The site on the large ribosomal subunit protein uL10 from Candidatus Berkelbacteria posed a problem of mixed chemistry. Its helices carried many nonpolar side chains, with charged residues close by, so a binder had to cover greasy surface without burying unpaired charges. Every structure and outcome here came from computational prediction, with nothing measured.

Target sequence: MLLTRSKKEKLVAEMSGQMEKSKAVVLVNYQGLKHKEIETLKERLAAEKISFQVVKNSLFKIALKKAGIELDNSLLDQPVAVIWGDVDEVNPAKLTVAFGKEAEKLEILGGILNGQYVDLNTVNQLAALPGRDELYAKLVGTLNAPMSRLVNALQGNLRSLVYILDTYKNSR

Starting design, an 80-residue helical minibinder: SDEIDEIIDEMPEDGLQELIDAAQVELRALAAGEEPEEEQRRKRELLRRIYEQMLKNPNINIIQRVAVKQQMRALDEMEQ

Predicted starting complex, target first:
Amino acid sequence: MLLTRSKKEKLVAEMSGQMEKSKAVVLVNYQGLKHKEIETLKERLAAEKISFQVVKNSLFKIALKKAGIELDNSLLDQPVAVIWGDVDEVNPAKLTVAFGKEAEKLEILGGILNGQYVDLNTVNQLAALPGRDELYAKLVGTLNAPMSRLVNALQGNLRSLVYILDTYKNSR
Amino acid sequence: SDEIDEIIDEMPEDGLQELIDAAQVELRALAAGEEPEEEQRRKRELLRRIYEQMLKNPNINIIQRVAVKQQMRALDEMEQ
């Protein structure tokens, strides 16, 4: 069914606004996925407050331009769905990459981070970053002397800075 | 903070990576909550300054920027 001009304009504005609001966006070609596979992906994404939206590519192009985002137009010569991540930059990539290993027909076209298109390689690197649970987990094995690593990375003069901060906070 | 700012401003990409990795370890130690509260507060303040300054460094790449923002949000959540 064709959209009216008014509905097209509203949808474009909503997508453009969603792009500015989102912390991460993943773009996929869903062609060849079974309905059950798409529903499984949607359910996994929704559990993490991530949405999956099949877009009309002509409208998505307009929304990208309004958001000032450049990408290769050839990416939009195929069926595209947009995975919107509002909460976190990493989980959308992690869940999508993991699902792609289960459903070979899913093709990851890249993503949008910090208002810029990023390619598949970058999406894979994002998926490799520790997730929220990993950042808090005590189950990770013992690392090198943690405070020493931070001081060493900032050079020796930063021990003095830590002491200065401690002194400043303790004095009145 | 001026001294931290200057050191971080001059870091190349691999120095930033070392700092991000070290900060992650300290973030996990804070999440464990085993240190005295005053020491935890000092670490949180130091980490926040380090993260904020890393985001200003033009050598930071997009993956590093994401990692820093992710760690900053985790830090903010601990304070609530």

Each round edited the parent sequence, the best binder up to that point, and was compared with it.

## Round 1

In E3S/E39T/L46Q, only L46, on binder helix 3, had a steady contact to lose, with target L165. Predicted binding was essentially unchanged, and the parent stayed. The pose shifted, placing Q46 against target L158 and binder M11 against L165, which may have compensated.

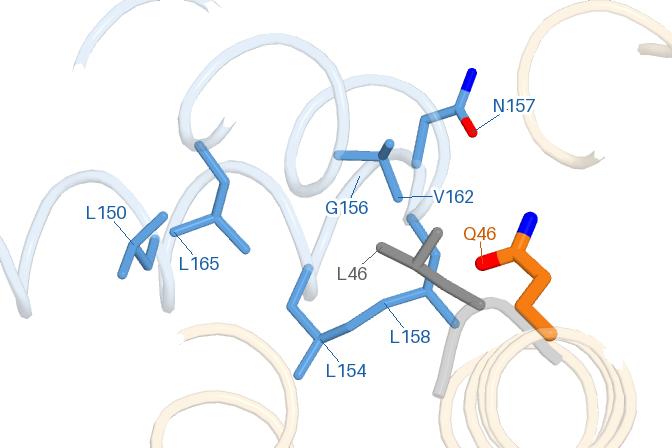
L46Q near target L154, L158 and L165, with the old side chain gray, the new one orange and target residues blue. Only one of the repeated predictions is pictured each time, with dashes for its possible hydrogen bonds; the text follows the consensus of the predictions, so the two can differ.

## Round 2

E26Y/L27F changed helix 2, where E26 had lain against target P146 and L150 and hydrogen-bonded to the M147 backbone, and L27 had grazed L135. Predicted affinity fell sharply, and the pair was dropped. No reliable pose emerged; adjacent aromatic rings may have been too bulky.

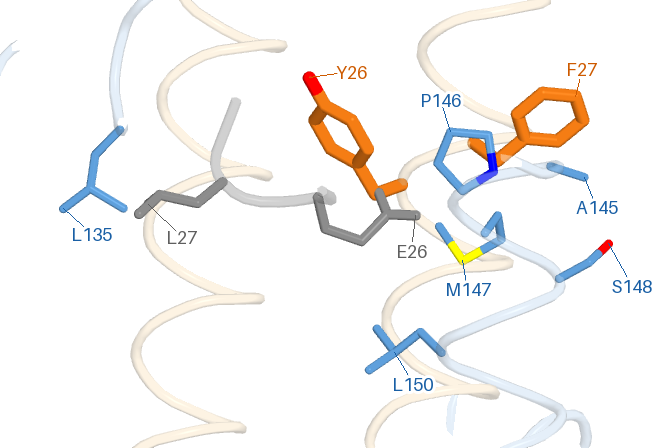
E26Y/L27F laid onto the parent's pose, near target L135, P146, M147 and L150.

## Round 3

K69R/A74V altered helix 4. K69 had only brushed target N114, while A74 had rested on Y136. Predicted binding was stronger, and this became the parent. In a shifted pose, R69 formed a salt bridge with target E89 and a hydrogen bond with N114, and V74 covered both L135 and Y136. Arginine's broad charged group and valine's extra nonpolar surface could each have helped.

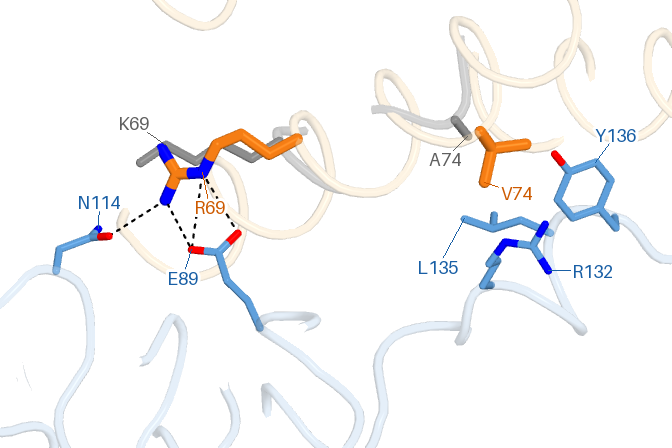
K69R/A74V with target E89, N114, L135 and Y136.

## Round 4

Before Q70M/E77D, Q70 had hydrogen-bonded to target D88 and touched V90 and L135, and E77 had bonded to R132 and Y136. Predicted affinity fell, so neither edit was kept. M70 retained only the nonpolar contacts, and the shorter D77 held target R132 but lost Y136. Binder R69 also lost its salt bridge, suggesting that a thinner polar network was the cost.

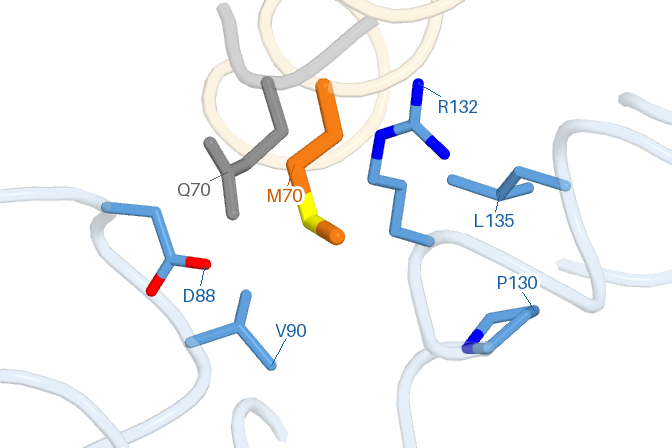
Q70M beside target D88, V90 and L135.

## Round 5

Q24R/V66N replaced Q24, which had touched target L135, and V66, which had sat against E89, L126 and L129. The variant was rejected with far weaker predicted binding. Its placement was uncertain, but polar groups crowding target leucines were a plausible cause.

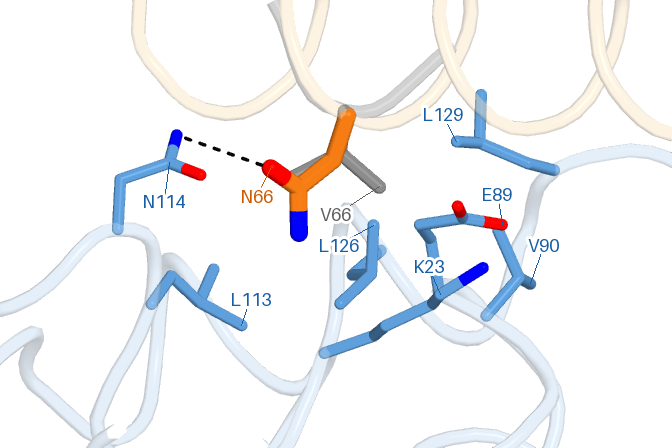
V66N among target E89, V90, L126 and L129.

## Round 6

K43E/I63D introduced acids where K43 had met target M147 and I63 had nestled among T122, Q125, L126 and L129. Predicted affinity dropped steeply, and the parent stood. No dependable complex was modelled. Burying aspartate against leucines would probably be costly, though K43E may have contributed.

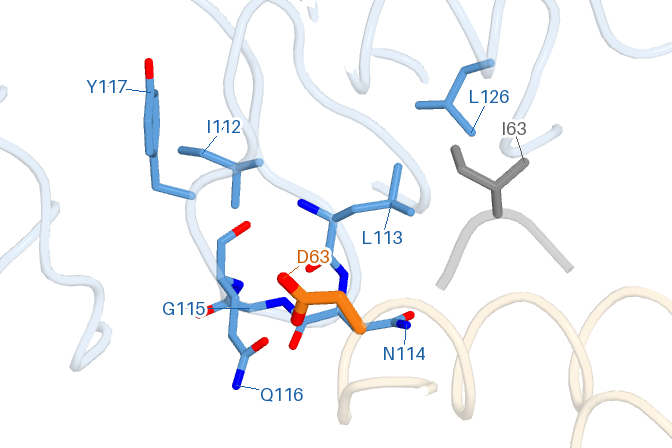
I63D laid onto the parent's pose, near target L113, N114 and L126.

## Round 7

E3R/I4V changed helix 1, where E3 had lacked a steady partner and I4 had skimmed target L161. Predicted binding weakened, and both edits were discarded. R3 found no partner, V4 met target D166, and binder I50 left target L150 as the pose moved. These changes did not clearly explain the decline.

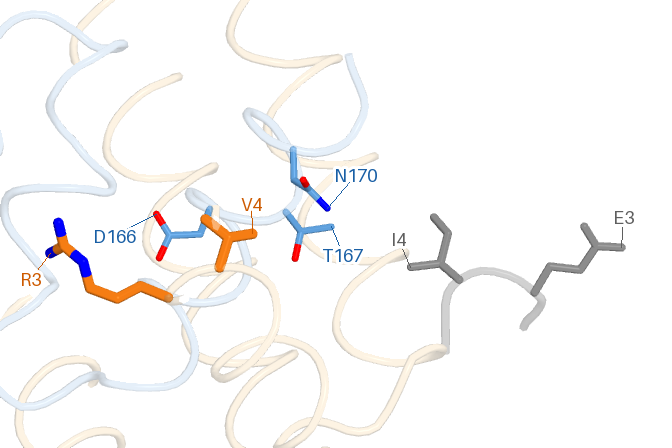
E3R/I4V near target D166, T167 and N170, with the old binder laid onto the new pose.

## Round 8

E26M/L46Q edited E26, then against target P146, and L46, then against M147 and L150. Predicted affinity rose greatly, giving a new parent. M26 lay on target L154 and Q155, Q46 hydrogen-bonded to the L154 backbone, and binder I7 gained target V162, L165 and D166. L46Q had been part of a neutral set in round 1, so the gain may have depended on the combination and its rearranged pose.

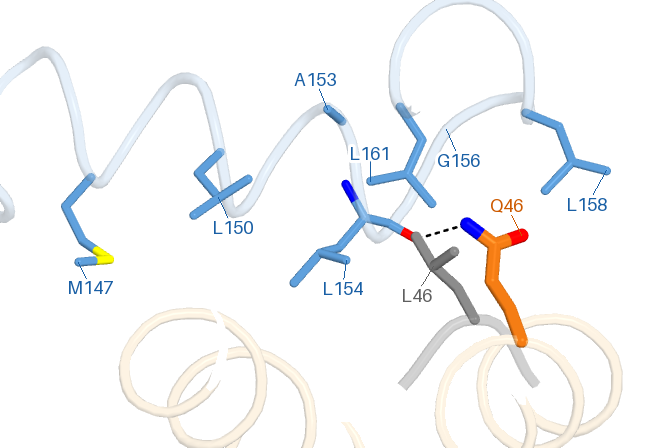
L46Q near target M147, L150 and L154.

## Round 9

A23F/R28E returned to helix 2. A23 had been at the edge of target L154; R28 had hydrogen-bonded to the E134 and A137 backbone and leaned on L135 and L139. Predicted binding was much weaker, and the variant was set aside without a trustworthy pose. Glutamate could not donate arginine's hydrogen bonds, and phenylalanine may have lacked room.

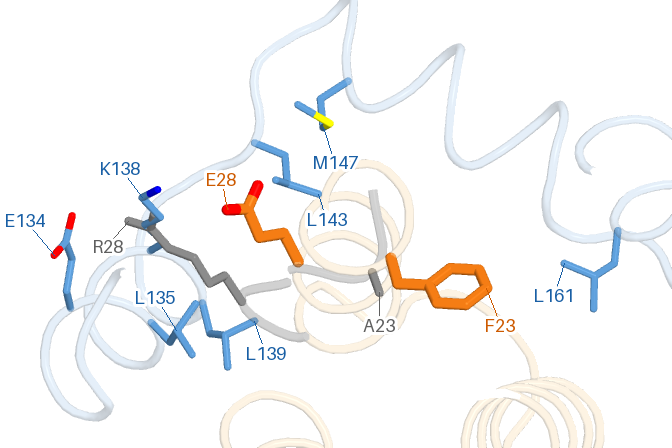
A23F/R28E with target E134, L135, K138 and L139.

## Round 10

V25Y/R28A/E39T replaced V25, which had contacted target L139, L143 and V151, along with the backbone-bonded R28 and the unengaged E39. Predicted affinity declined, leaving the parent in place. Y25 gained a hydrogen bond to target N152 but left L139, and A28 made only glancing contacts. Losing arginine's bonds was a likely cost, consistent with round 9.

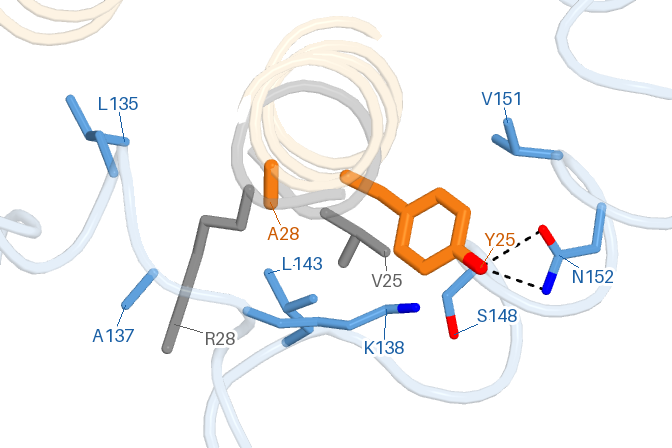
V25Y/R28A near target L135, A137, L143, V151 and N152.

## Round 11

In M26E/V66A/Q70M, M26 had touched target L154 and Q155, V66 had touched E89, L126 and L129, and Q70 had touched V90. Predicted binding held about level, and the parent was retained. The pose moved: E26 hydrogen-bonded to target S160, A66 loosened its contacts, and M70 spread over D88, V90, G131 and R132. Gains may have offset losses, but methionine at 26 appeared dispensable in this setting.

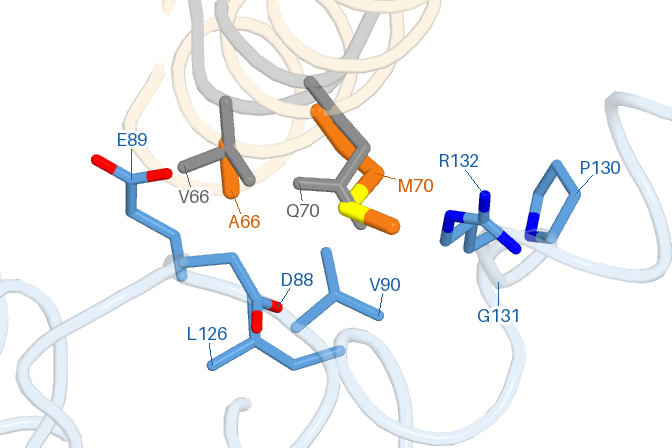
V66A/Q70M with target D88, V90, L126 and R132.

## Round 12

E3S/E39T removed E3, now touching target V162, and E39, still without a steady partner. Predicted affinity scarcely moved, and the pair was not adopted. Neither new residue engaged the target, suggesting that these glutamates mattered little.

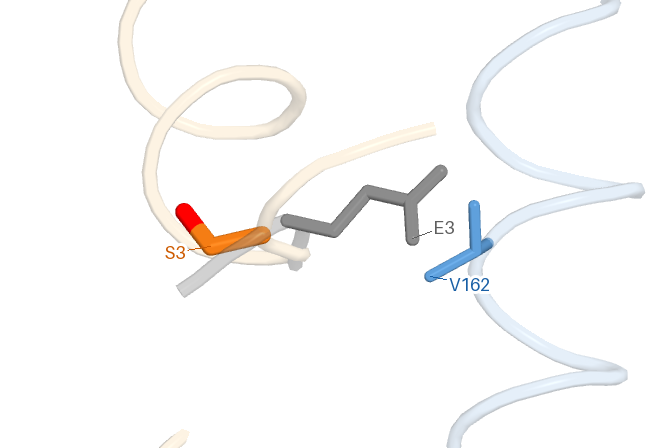
E3S near target V162.

## Round 13

L27M/Q70N/E77F changed L27 on target L135, Q70 on V90, and E77, bonded to R132 and Y136. A large fall in predicted affinity ruled the variant out. The pose was unresolved. Phenylalanine could not replace glutamate's salt bridge or hydrogen bond, a possible cause that was not separated from the other edits.

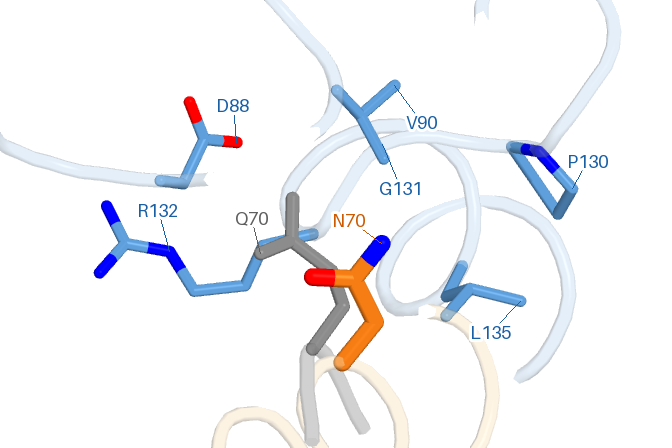
Q70N near target D88, V90, R132 and L135.

## Round 14

Before E39T/V66A/R73Y, E39 had been unengaged, V66 had touched target E89, L126 and L129, and R73 had sat near the like charge of target K23. Predicted binding strengthened, and all three edits entered the parent. Y73 lay against target V87, D88 and R132, while A66 made light contacts and T39 had no steady partner. Trading repulsion for aromatic packing was the likeliest benefit, since the other edits had appeared in neutral sets, though R73Y was never tested alone.

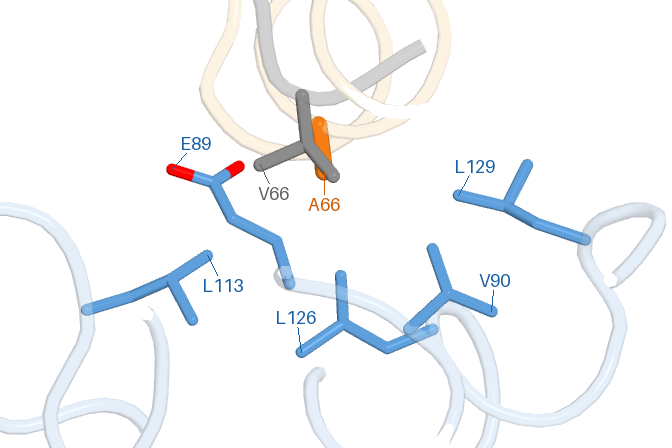
V66A among target E89, V90, L126 and L129.

## Round 15

E3V/E18I replaced glutamates that had touched target V162 and Y168, respectively. Predicted binding came out weaker, and the parent was kept. V3 had no steady contact, while I18 reached target L150, L165, Y168 and K169. Binder I4 lost target V162 and binder A22 lost V151, so the added packing may have displaced existing contacts.

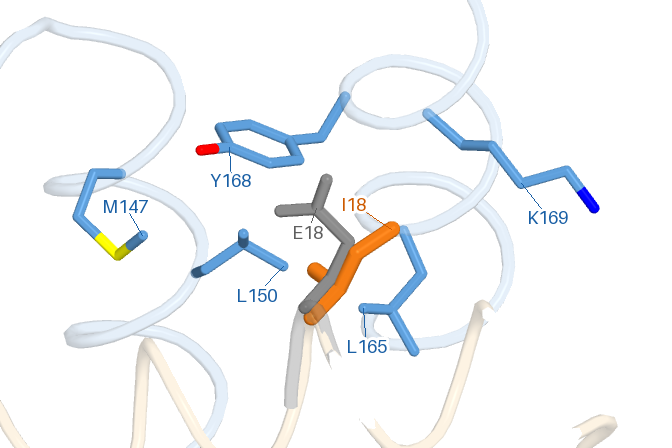
E18I near target L150, L165, Y168 and K169.

## What the predictions favored

The best design came from round 14 and carried E26M/E39T/L46Q/V66A/K69R/R73Y/A74V. Its predicted binding was far stronger than the start's, with a confidently modelled interface.

Final sequence: SDEIDEIIDEMPEDGLQELIDAAQVMLRALAAGEEPEETQRRKREQLRRIYEQMLKNPNINIIQRAAVRQQMYVLDEMEQ

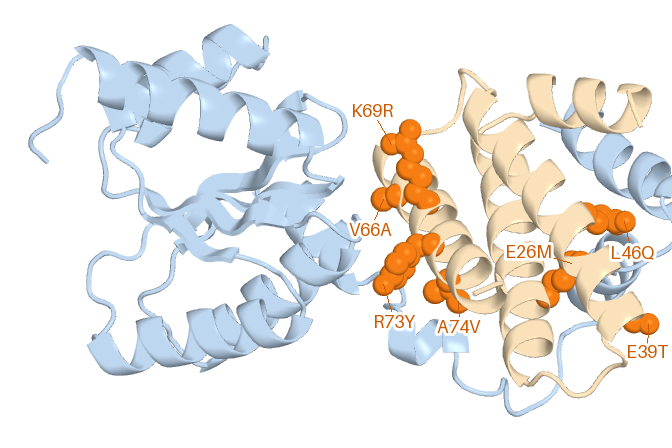
The final complex, with the target pale blue, the binder pale orange and side chains changed from the start as orange spheres.

The predictions favored nonpolar cover for the target's helices: binder I4, I7 and M11 along target L158 to Y168, V25 and M26 across L139 to L154, I63 on L126 and L129, and V74 on L135 and Y136. Binder position 66 tolerated valine or alanine, and an uncharged ring appeared to suit 73.

Polar side chains were favored where they had partners: binder R28 and Q46 bonding to target backbone, R69 to target E89 and N114, and E77 to target R132 and Y136. Binder positions 3 and 39 seemed to offer little.

Because edits came in groups, the cautions remained inferences. The predictions argued against replacing binder R28 or E77, placing aspartate at 63 or asparagine at 66, and crowding helix 2 with aromatic rings.